# Reading a nanobody interface on a Dabb family protein

The target is a Dabb family protein from Actinomycetaceae, and the sequence used here may be one domain of it. The site combines helical surfaces, where charged side chains lie among hydrophobic ones, with neighbouring loops.

Target sequence: MLRHVVMWKISADKLGSNAVREDVAERLSAELRALVGVVPGIIDLQAGPNCMNDEENWDFGLVVDFEDEEALRNYAVHPAHLEVVKQIRAVVSARVAVDFKF

Starting nanobody (VHH): QVQLQESGGGLVQAGGSLRLSCAKSGRGFTVLTMGWFRQAPGKEREFVAAIGRARGRTNYADSVKGRFTILRDKGMNTAYLQMNSLEPEDTAVYYCAAYMYDDDAKPFELFWGQGTQVTVSS

A model of the two together, with the target as the first chain:
């Protein structure tokens, strides 16, 4: 089994940035969750915005499980996933990730 | 086409109140954060207030805290700015703004209203 973990920071933006960051995080998390049943090979997917008041916390995150590395690669290039990545890249300032077997 | 329509501006005496409203019209976009900015003559446009969709988080400029309240209707397409204890320094053109998401093309986009004049007389 392979676990893909990602976290993002949303760029500071207009309209009192905290409200915008929360709304963008929620919308992008929903788009990630919608990949279930569209992209083959997803065993489990959890995505959501930060919900705790800690200034060091990032804005939203993703945990996805796959059978193996080939499934992750197929997910990475899937058209539905690429569309979500395009939207994420337009509004984030940072991304960290780790992939580990279990 | 998506538009933001402001209303409720006008002339009011110092200490008085006004309520501004801003409504989104048109199809195809989901309204996320809504807010208000203002621009006084000879000054840059400044933030006044914003309200989120997901958690309803409100943010206010320090200059209006305790006097102004931003509210949002249940349908999420209309925001109000209740302005109490108005001062001459609140005189400005007030602009509605909304951060929106287009379900079909999926860009995040900031839309602006045309502005409504608020004049506070001494």
């Amino acid at each position: 089994m392979l676990r893909h973990v990602v976290m993002w920071k949303i760029s500071a933006d207009k309209l009192g940035s905290n409200a915008v960051r929360e709304d963008v995080a929620e919308r992008l998390s929903a788009e990630l969750r919608a990949l279930v049943g569209v992209v083959p090979g997803i065993i489990d997917l959890q995505a959501g915005p930060n919900c705790m008041n800690d200034e060091e916390n990032w804005d939203f995150g993703l945990v996805v499980d796959f059978e193996d590395e080939e499934a992750l690669r197929n997910y990475a290039v899937h058209p539905a996933h690429l569309e979500v990545v395009k939207q994420i890249r337009a509004v984030v300032s940072a991304r960290v990730a780790v992939d580990f077997k279990f | 086409q998506v538009q933001l329509q402001e209303s409720g501006g006008g002339l009011v005496q110092a200490g008085g109140s006004l309520r501004l409203s801003c409504a989104k019209s048109g199809r195809g976009f989901t309204v996320l954060t809504m807010g208000w900015f203002r621009q006084a003559p000879g000054k840059e446009r400044e933030f006044v207030a914003a309200i989120g969709r997901a958690r309803g988080r409100t943010n206010y400029a320090d200059s209006v805290k305790g006097r102004f309240t931003i509210l949002r209707d249940k349908g999420m397409n209309t925001a109000y700015l209740q302005m109490n204890s108005l001062e001459p320094e609140d005189t400005a053109v007030y602009y509605c703004a909304a951060y929106m998401y287009d379900d079909d093309a999926k860009p995040f986009e900031l839309f602006w209203g045309q502005g409504t004049q608020v004049t506070v007389s001494s």

Numbering is sequential along each chain and follows no antibody scheme. Substituted residues belong to the binder, and the partners they touch belong to the target. Each mutant is compared with the reference, the best design so far, which is initially the starting nanobody. Every structure, and every gain, loss or tie, is a computational estimate rather than a measurement.

## 1. Thr33→Ser + Phe108→Ile

Thr33 in CDR1 packs against target Leu15, Ala19 and Val20 and hydrogen-bonds to Asp23. Phe108 in CDR3 covers target Val24, Arg27, Leu28 and Val91. By the model, this mutant is far less likely to bind. No reliable pose emerges. Both side chains shrink, which may leave hydrophobic surfaces poorly filled.

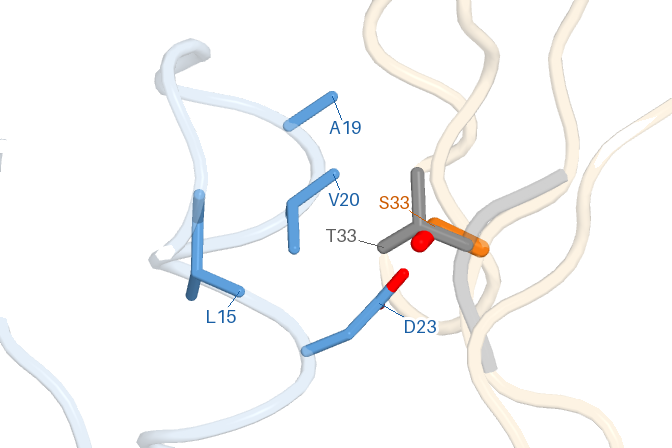
Thr33→Ser beside target Leu15, Ala19, Val20 and Asp23, with the old side chain gray, the new one orange and target residues blue. Dashes in these pictures mark polar contacts in a single prediction; a bond that most other predictions lack is treated as absent in the text.

## 2. Thr33→Gln + Tyr99→Phe

Thr33 sits between the target's Leu15 and Asp23, while Tyr99 in CDR3 rests on Val20 and Val24. Predicted binding becomes far less likely, and the complex has no dependable arrangement. Glutamine may be too long for this spot, though the lost tyrosine hydroxyl could also matter.

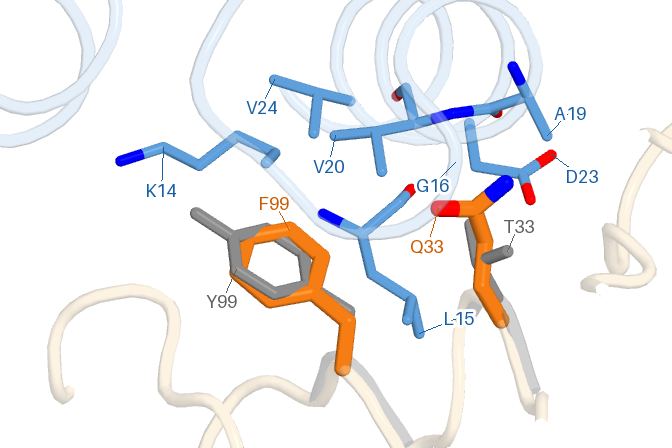
Thr33→Gln + Tyr99→Phe near target Leu15, Val20, Asp23 and Val24.

## 3. Leu32→Ala + Arg55→Asp

Leu32 in CDR1 leans on target Asp23, and Arg55 in CDR2 hydrogen-bonds to the backbone of target Asn50. The model finds the mutant much less likely to bind and cannot place it confidently. Alanine offers less packing, and aspartate probably brings an unwelcome negative charge near target Glu22.

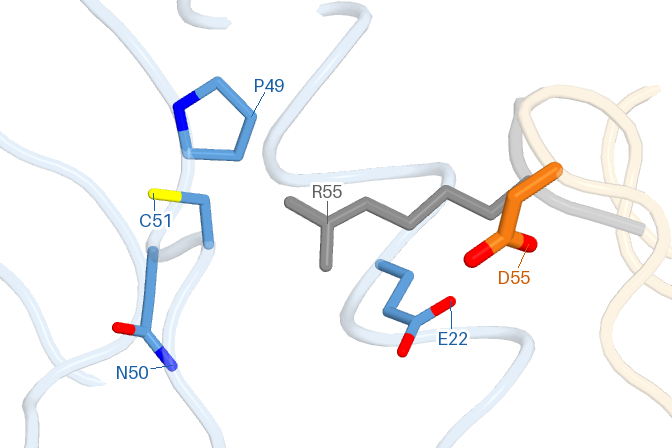
Arg55→Asp laid onto the earlier design's pose, with target Glu22, Pro49, Asn50 and Cys51.

## 4. Thr33→Arg + Ala97→Leu

Thr33 and Ala97, at the base of CDR3, both touch target Leu15. The modelled chance of binding falls steeply, leaving no trustworthy pose. Two larger side chains may crowd the space that Leu15 occupies.

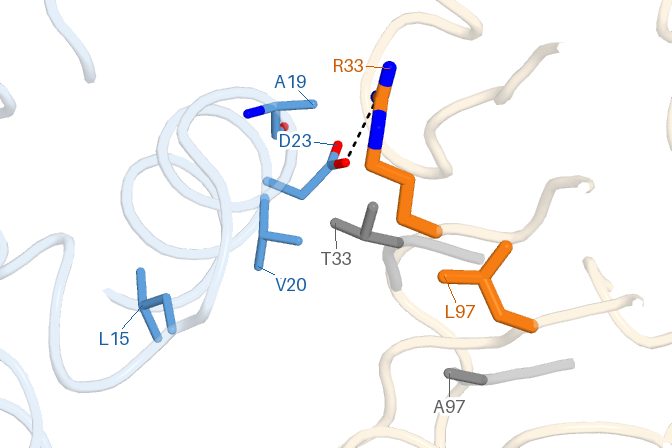
Thr33→Arg + Ala97→Leu around target Leu15, Ala19, Val20 and Asp23.

## 5. Arg55→Ser + Leu110→Ile

Arg55 reaches the backbone of target Asn50, and Leu110 in CDR3 contacts target Lys14 and Leu15. This pair is far less likely to bind, by the model. Ser55 only grazes Glu22 and Asp23, Ile110 retains just Leu15, and binder Ala50 loses its packing on Leu15. Serine's short reach is a plausible cause, but the altered leucine may contribute.

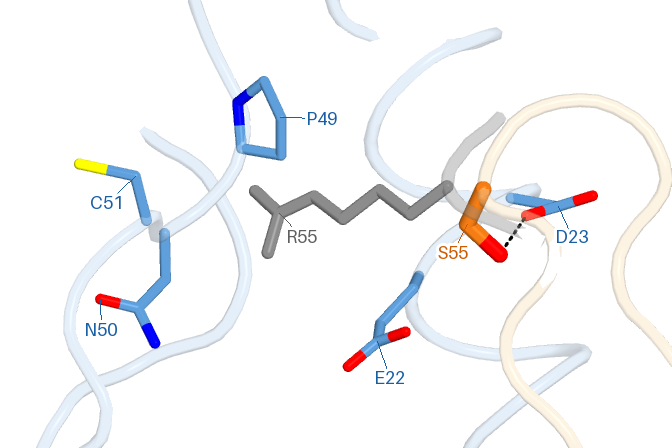
Arg55→Ser with target Glu22, Asp23, Asn50 and Cys51.

## 6. Thr30→Asp + Tyr101→Asp

Thr30 in CDR1 brushes target Arg27. Tyr101 in CDR3 lies against Arg27 and Glu31, hydrogen-bonding to the latter. The model rates the mutant less likely to bind. Asp101 forms a salt bridge with Arg27 but loses Glu31, Asp30 has no lasting partner, and binder Tyr99 trades Val24 for Leu15. The new charge pair apparently cannot make up for what is lost.

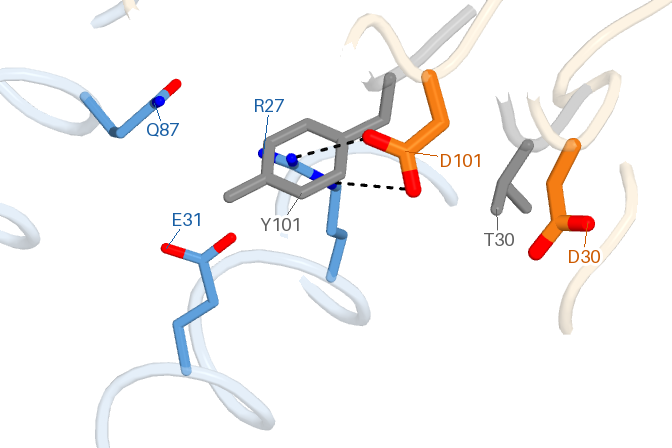
Thr30→Asp + Tyr101→Asp near target Arg27, Glu31 and Gln87.

## 7. Thr30→Ile + Asp102→Gly

Thr30 has only its faint contact with target Arg27, and Asp102 in CDR3 has no stable partner. Binding is more likely, by the model, so this mutant becomes the reference.

Neither new residue adds a contact. Elsewhere, binder Arg57 gains target Ala19, Asn59 hydrogen-bonds to Ser17, and Tyr99 reaches Lys14. Binder Phe47 loses Gly16, and Ala50 loses its packing on Leu15. The effect seems indirect, perhaps through a more flexible, less acidic CDR3.

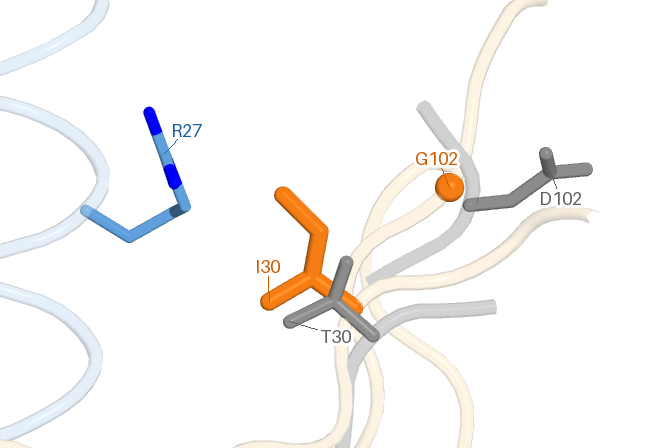
Thr30→Ile + Asp102→Gly with target Arg27.

## 8. Arg57→Thr + Pro107→Asn

Arg57 in CDR2 packs against target Asn18, Ala19 and Glu22, forming a salt bridge with Glu22. Pro107 in CDR3 touches target Gln87. The model judges this mutant more likely to bind, and both substitutions are carried forward.

Thr57 keeps Ala19 and Glu22, now through a hydrogen bond to the latter. Asn107 makes no lasting contact, but neighbouring Lys106 recovers the Glu31 salt bridge and Gln87 packing it had at the start. Removing proline may let CDR3 settle, though the two effects cannot be separated.

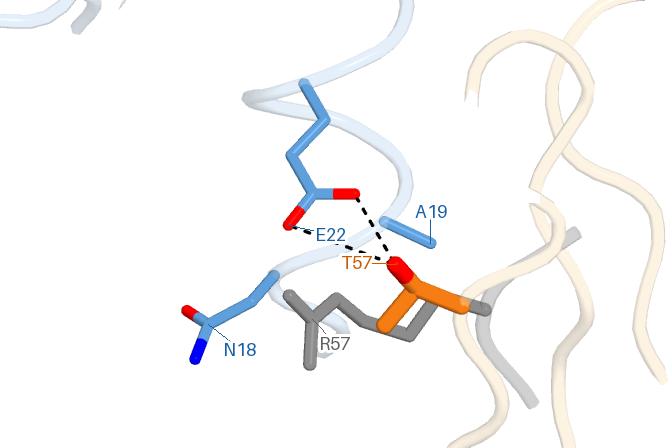
Arg57→Thr beside target Asn18, Ala19 and Glu22.

## 9. Thr33→Ser + Lys106→Arg

Alongside its packing and Asp23 bonds, Thr33 now hydrogen-bonds to the backbone of target Val20. Lys106 pairs with target Glu31 and touches Gln87. The predicted likelihood of binding drops. Ser33 keeps the hydrogen bonds and adds one to Ala19, but stops packing against Leu15 and Ala19. Arg106 preserves its contacts and adds Glu83, so threonine's missing methyl group is the likelier cause.

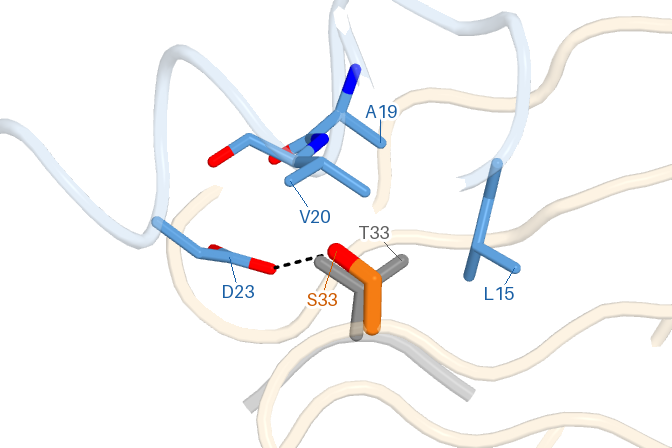
Thr33→Ser among target Leu15, Ala19, Val20 and Asp23.

## 10. Thr33→Ile + Arg55→His

Thr33 supplies both packing and hydrogen bonds, while Arg55 bonds to the backbone of target Asn50 and touches Cys51. By the model, binding is much less likely. Ile33 still packs but loses its hydrogen bonds, and His55 merely skims Glu22 and Glu26. Binder Leu32 slips off Asp23, and Tyr99 off Val20. Hydrophobic bulk seems a poor replacement for the hydroxyl, although losing arginine may matter too.

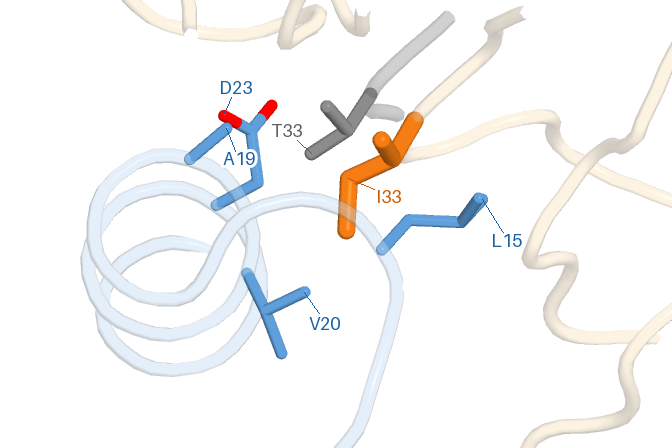
Thr33→Ile with target Leu15, Ala19, Val20 and Asp23.

## 11. Thr33→Arg + Tyr101→Ser

Thr33 bonds to target Val20 and Asp23. Tyr101 spans target Arg27, Glu31 and Gln87, hydrogen-bonding to the last two. The mutant comes out far less likely to bind in the model.

Arg33 forms a salt bridge with Asp23 in place of threonine's hydrogen bonds, and Ser101 holds only Arg27. Binder Arg55 gains Glu22, but Leu32 loses Asp23 and Lys106 loses Glu31 and Gln87. Both contact regions are disturbed, probably more than a salt bridge can offset.

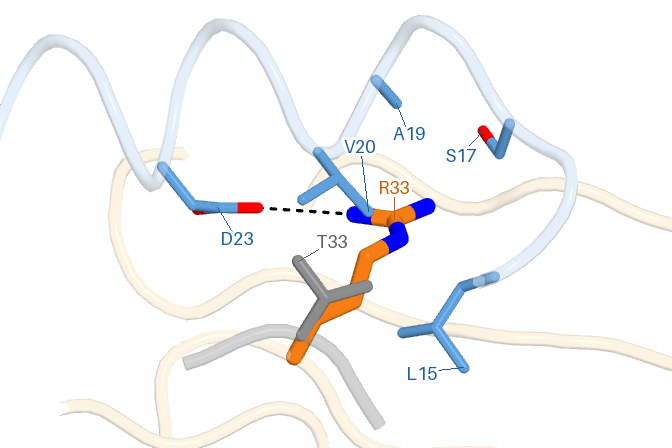
Thr33→Arg near target Leu15, Ser17, Val20 and Asp23.

## 12. Leu32→Glu + Ala105→Ser

Leu32 rests on target Asp23, and Ala105 in CDR3 just reaches target Glu83. Here the model makes binding far less likely and settles on no clear pose. Glutamate could be repelled by Asp23, and it also removes leucine's hydrophobic surface.

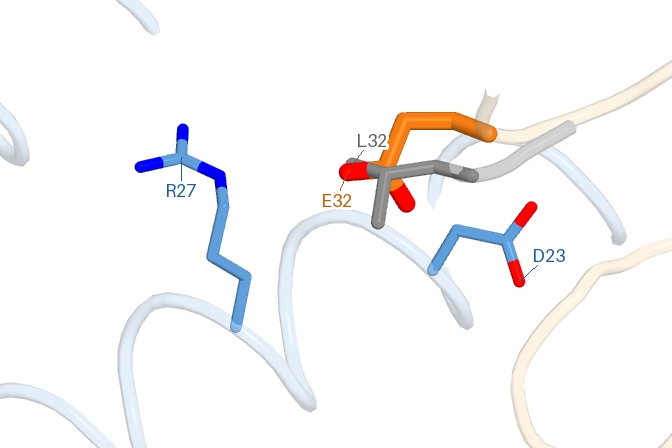
Leu32→Glu beside target Asp23 and Arg27.

## 13. Leu32→Thr + Thr33→Ser

These neighbours both meet target Asp23, with Thr33 also covering Leu15, Ala19 and Val20. The mutant is predicted to be much less likely to bind, and its placement is uncertain. Ser33 retained a pose when paired with Arg106, which suggests that losing Leu32 adds damage.

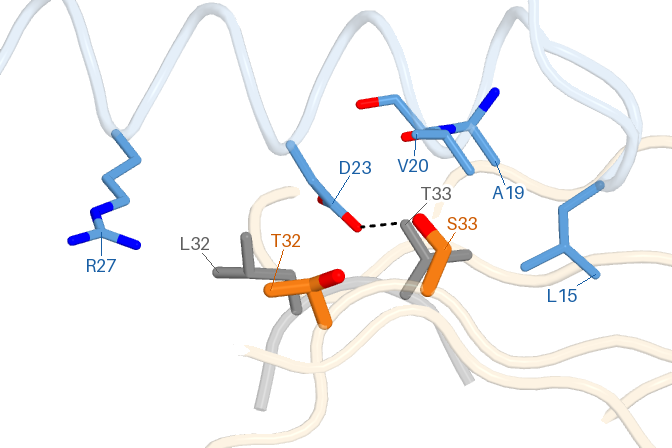
Leu32→Thr + Thr33→Ser with target Leu15, Val20, Asp23 and Arg27.

## 14. Asp103→Leu + Asp104→Glu

Neither CDR3 aspartate has a persistent contact with the target. By the model, the mutant is more likely to bind, and it takes over as the reference. The new residues also stay clear of the target, while binder Lys106 gains packing against Glu83. Reduced negative charge or a changed loop shape may help, but the contacts do not settle why.

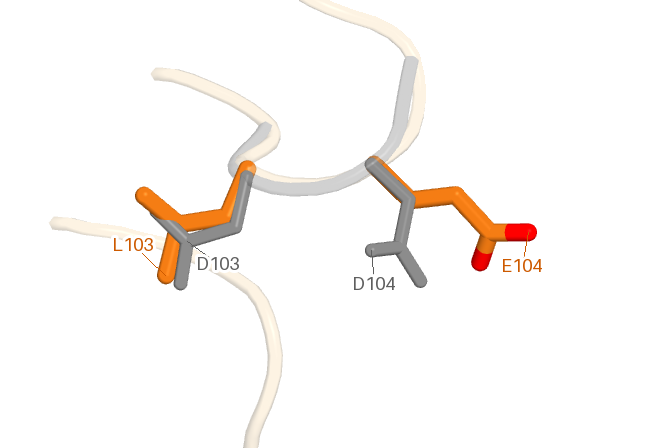
Asp103→Leu + Asp104→Glu, with no target residue close enough to draw.

## 15. Leu32→Asp + Ala50→Gly

Leu32 packs against target Asp23, and binder Ala50 in CDR2 lightly touches target Leu15 and Ser17. Modelled binding is far less likely, with no convincing pose. Aspartate exchanges packing for possible repulsion from Asp23, and glycine may loosen the strand that carries it.

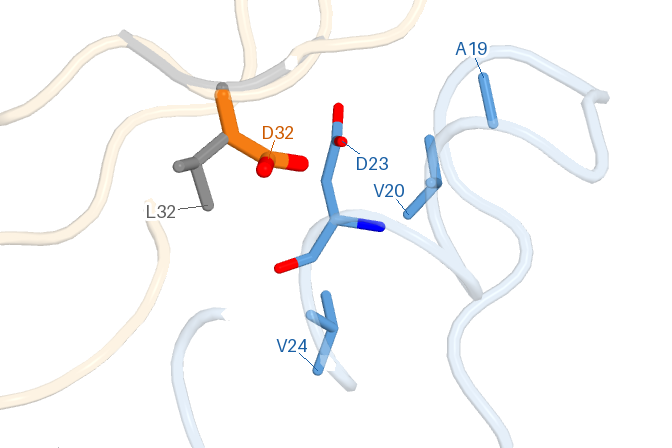
Leu32→Asp laid onto the earlier design's pose, with target Ala19, Val20, Asp23 and Val24.

## 16. Ala54→Val + Thr57→Ser

Ala54 in CDR2 makes a backbone hydrogen bond to target Asp23 and touches Glu26. Thr57 contacts target Ala19 and bonds to Glu22. The model finds this mutant about as likely to bind, and the reference stays. Val54 adds packing on Asp23, while Ser57 loses Ala19. The hydrogen bonds survive, so the small packing changes may cancel or matter little.

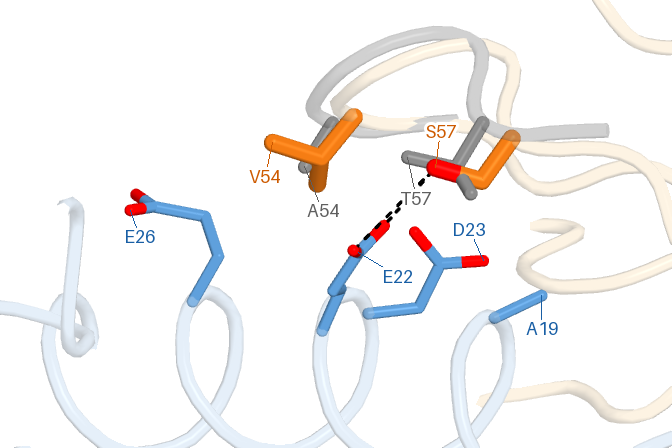
Ala54→Val + Thr57→Ser near target Ala19, Glu22, Asp23 and Glu26.

## 17. Leu32→Ile + Tyr99→Ala

Leu32 touches target Asp23, and Tyr99 lies across target Lys14, Val20 and Val24. The mutant is far less likely to bind, by the model, and yields no credible pose. Removing the ring probably leaves a gap over the valines, and isoleucine's branching may also fit poorly.

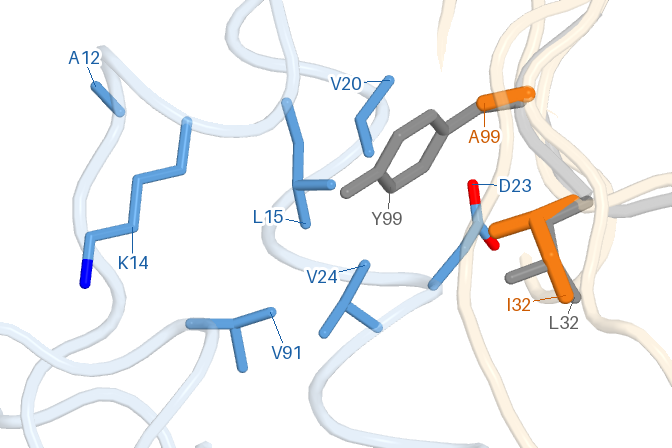
Leu32→Ile + Tyr99→Ala with target Lys14, Val20, Asp23 and Val24.

## The final design

The best design is mutant 14, carrying Thr30→Ile + Arg57→Thr + Asp102→Gly + Asp103→Leu + Asp104→Glu + Pro107→Asn. By the model, it is far more likely to bind than the starting nanobody, and its predicted interface is confident.

Final sequence: QVQLQESGGGLVQAGGSLRLSCAKSGRGFIVLTMGWFRQAPGKEREFVAAIGRARGTTNYADSVKGRFTILRDKGMNTAYLQMNSLEPEDTAVYYCAAYMYGLEAKNFELFWGQGTQVTVSS

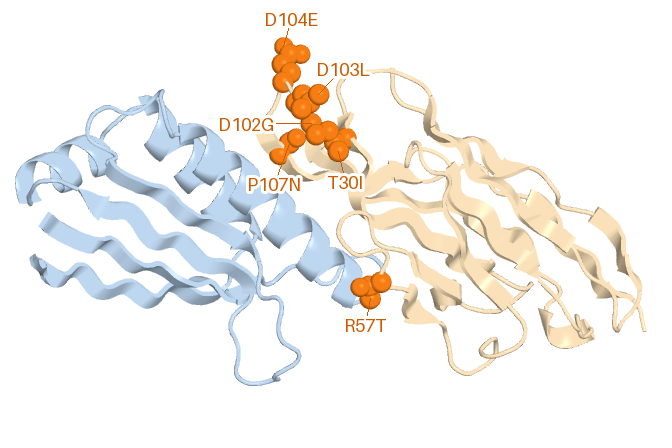
The final complex, with the target pale blue, the binder pale orange and side chains that differ from the start shown as orange spheres.

## What this target wants from a binder

The predictions favor a close fit around target Asp23. Binder Thr33 offers it a hydroxyl while packing against Leu15 and Val20, Leu32 rests against it, and the backbones of Arg53 and Ala54 add hydrogen bonds. Every mutant replacing Leu32 or Thr33 fares worse, although each carries another substitution.

They also favor hydrophobic cover, with binder Phe37, Phe47 and Leu110 around target Leu15, Tyr99 over Val20 and Val24, and Phe108 over Val24, Leu28 and Val91. Toward the edges, long side chains appear useful: Tyr101 and Lys106 reach target Glu31 and Gln87, and Arg55 reaches Glu22 and Cys51. A small hydroxyl-bearing residue at binder position 57 seems sufficient for Glu22.

The predictions argue against acids at binder positions 32 and 55, smaller residues in place of the contacting aromatics, and giving up a close fit for a new salt bridge. The modelled gains all come from mutants that preserve these core residues and change peripheral ones, especially in the part of CDR3 that makes little contact with the target.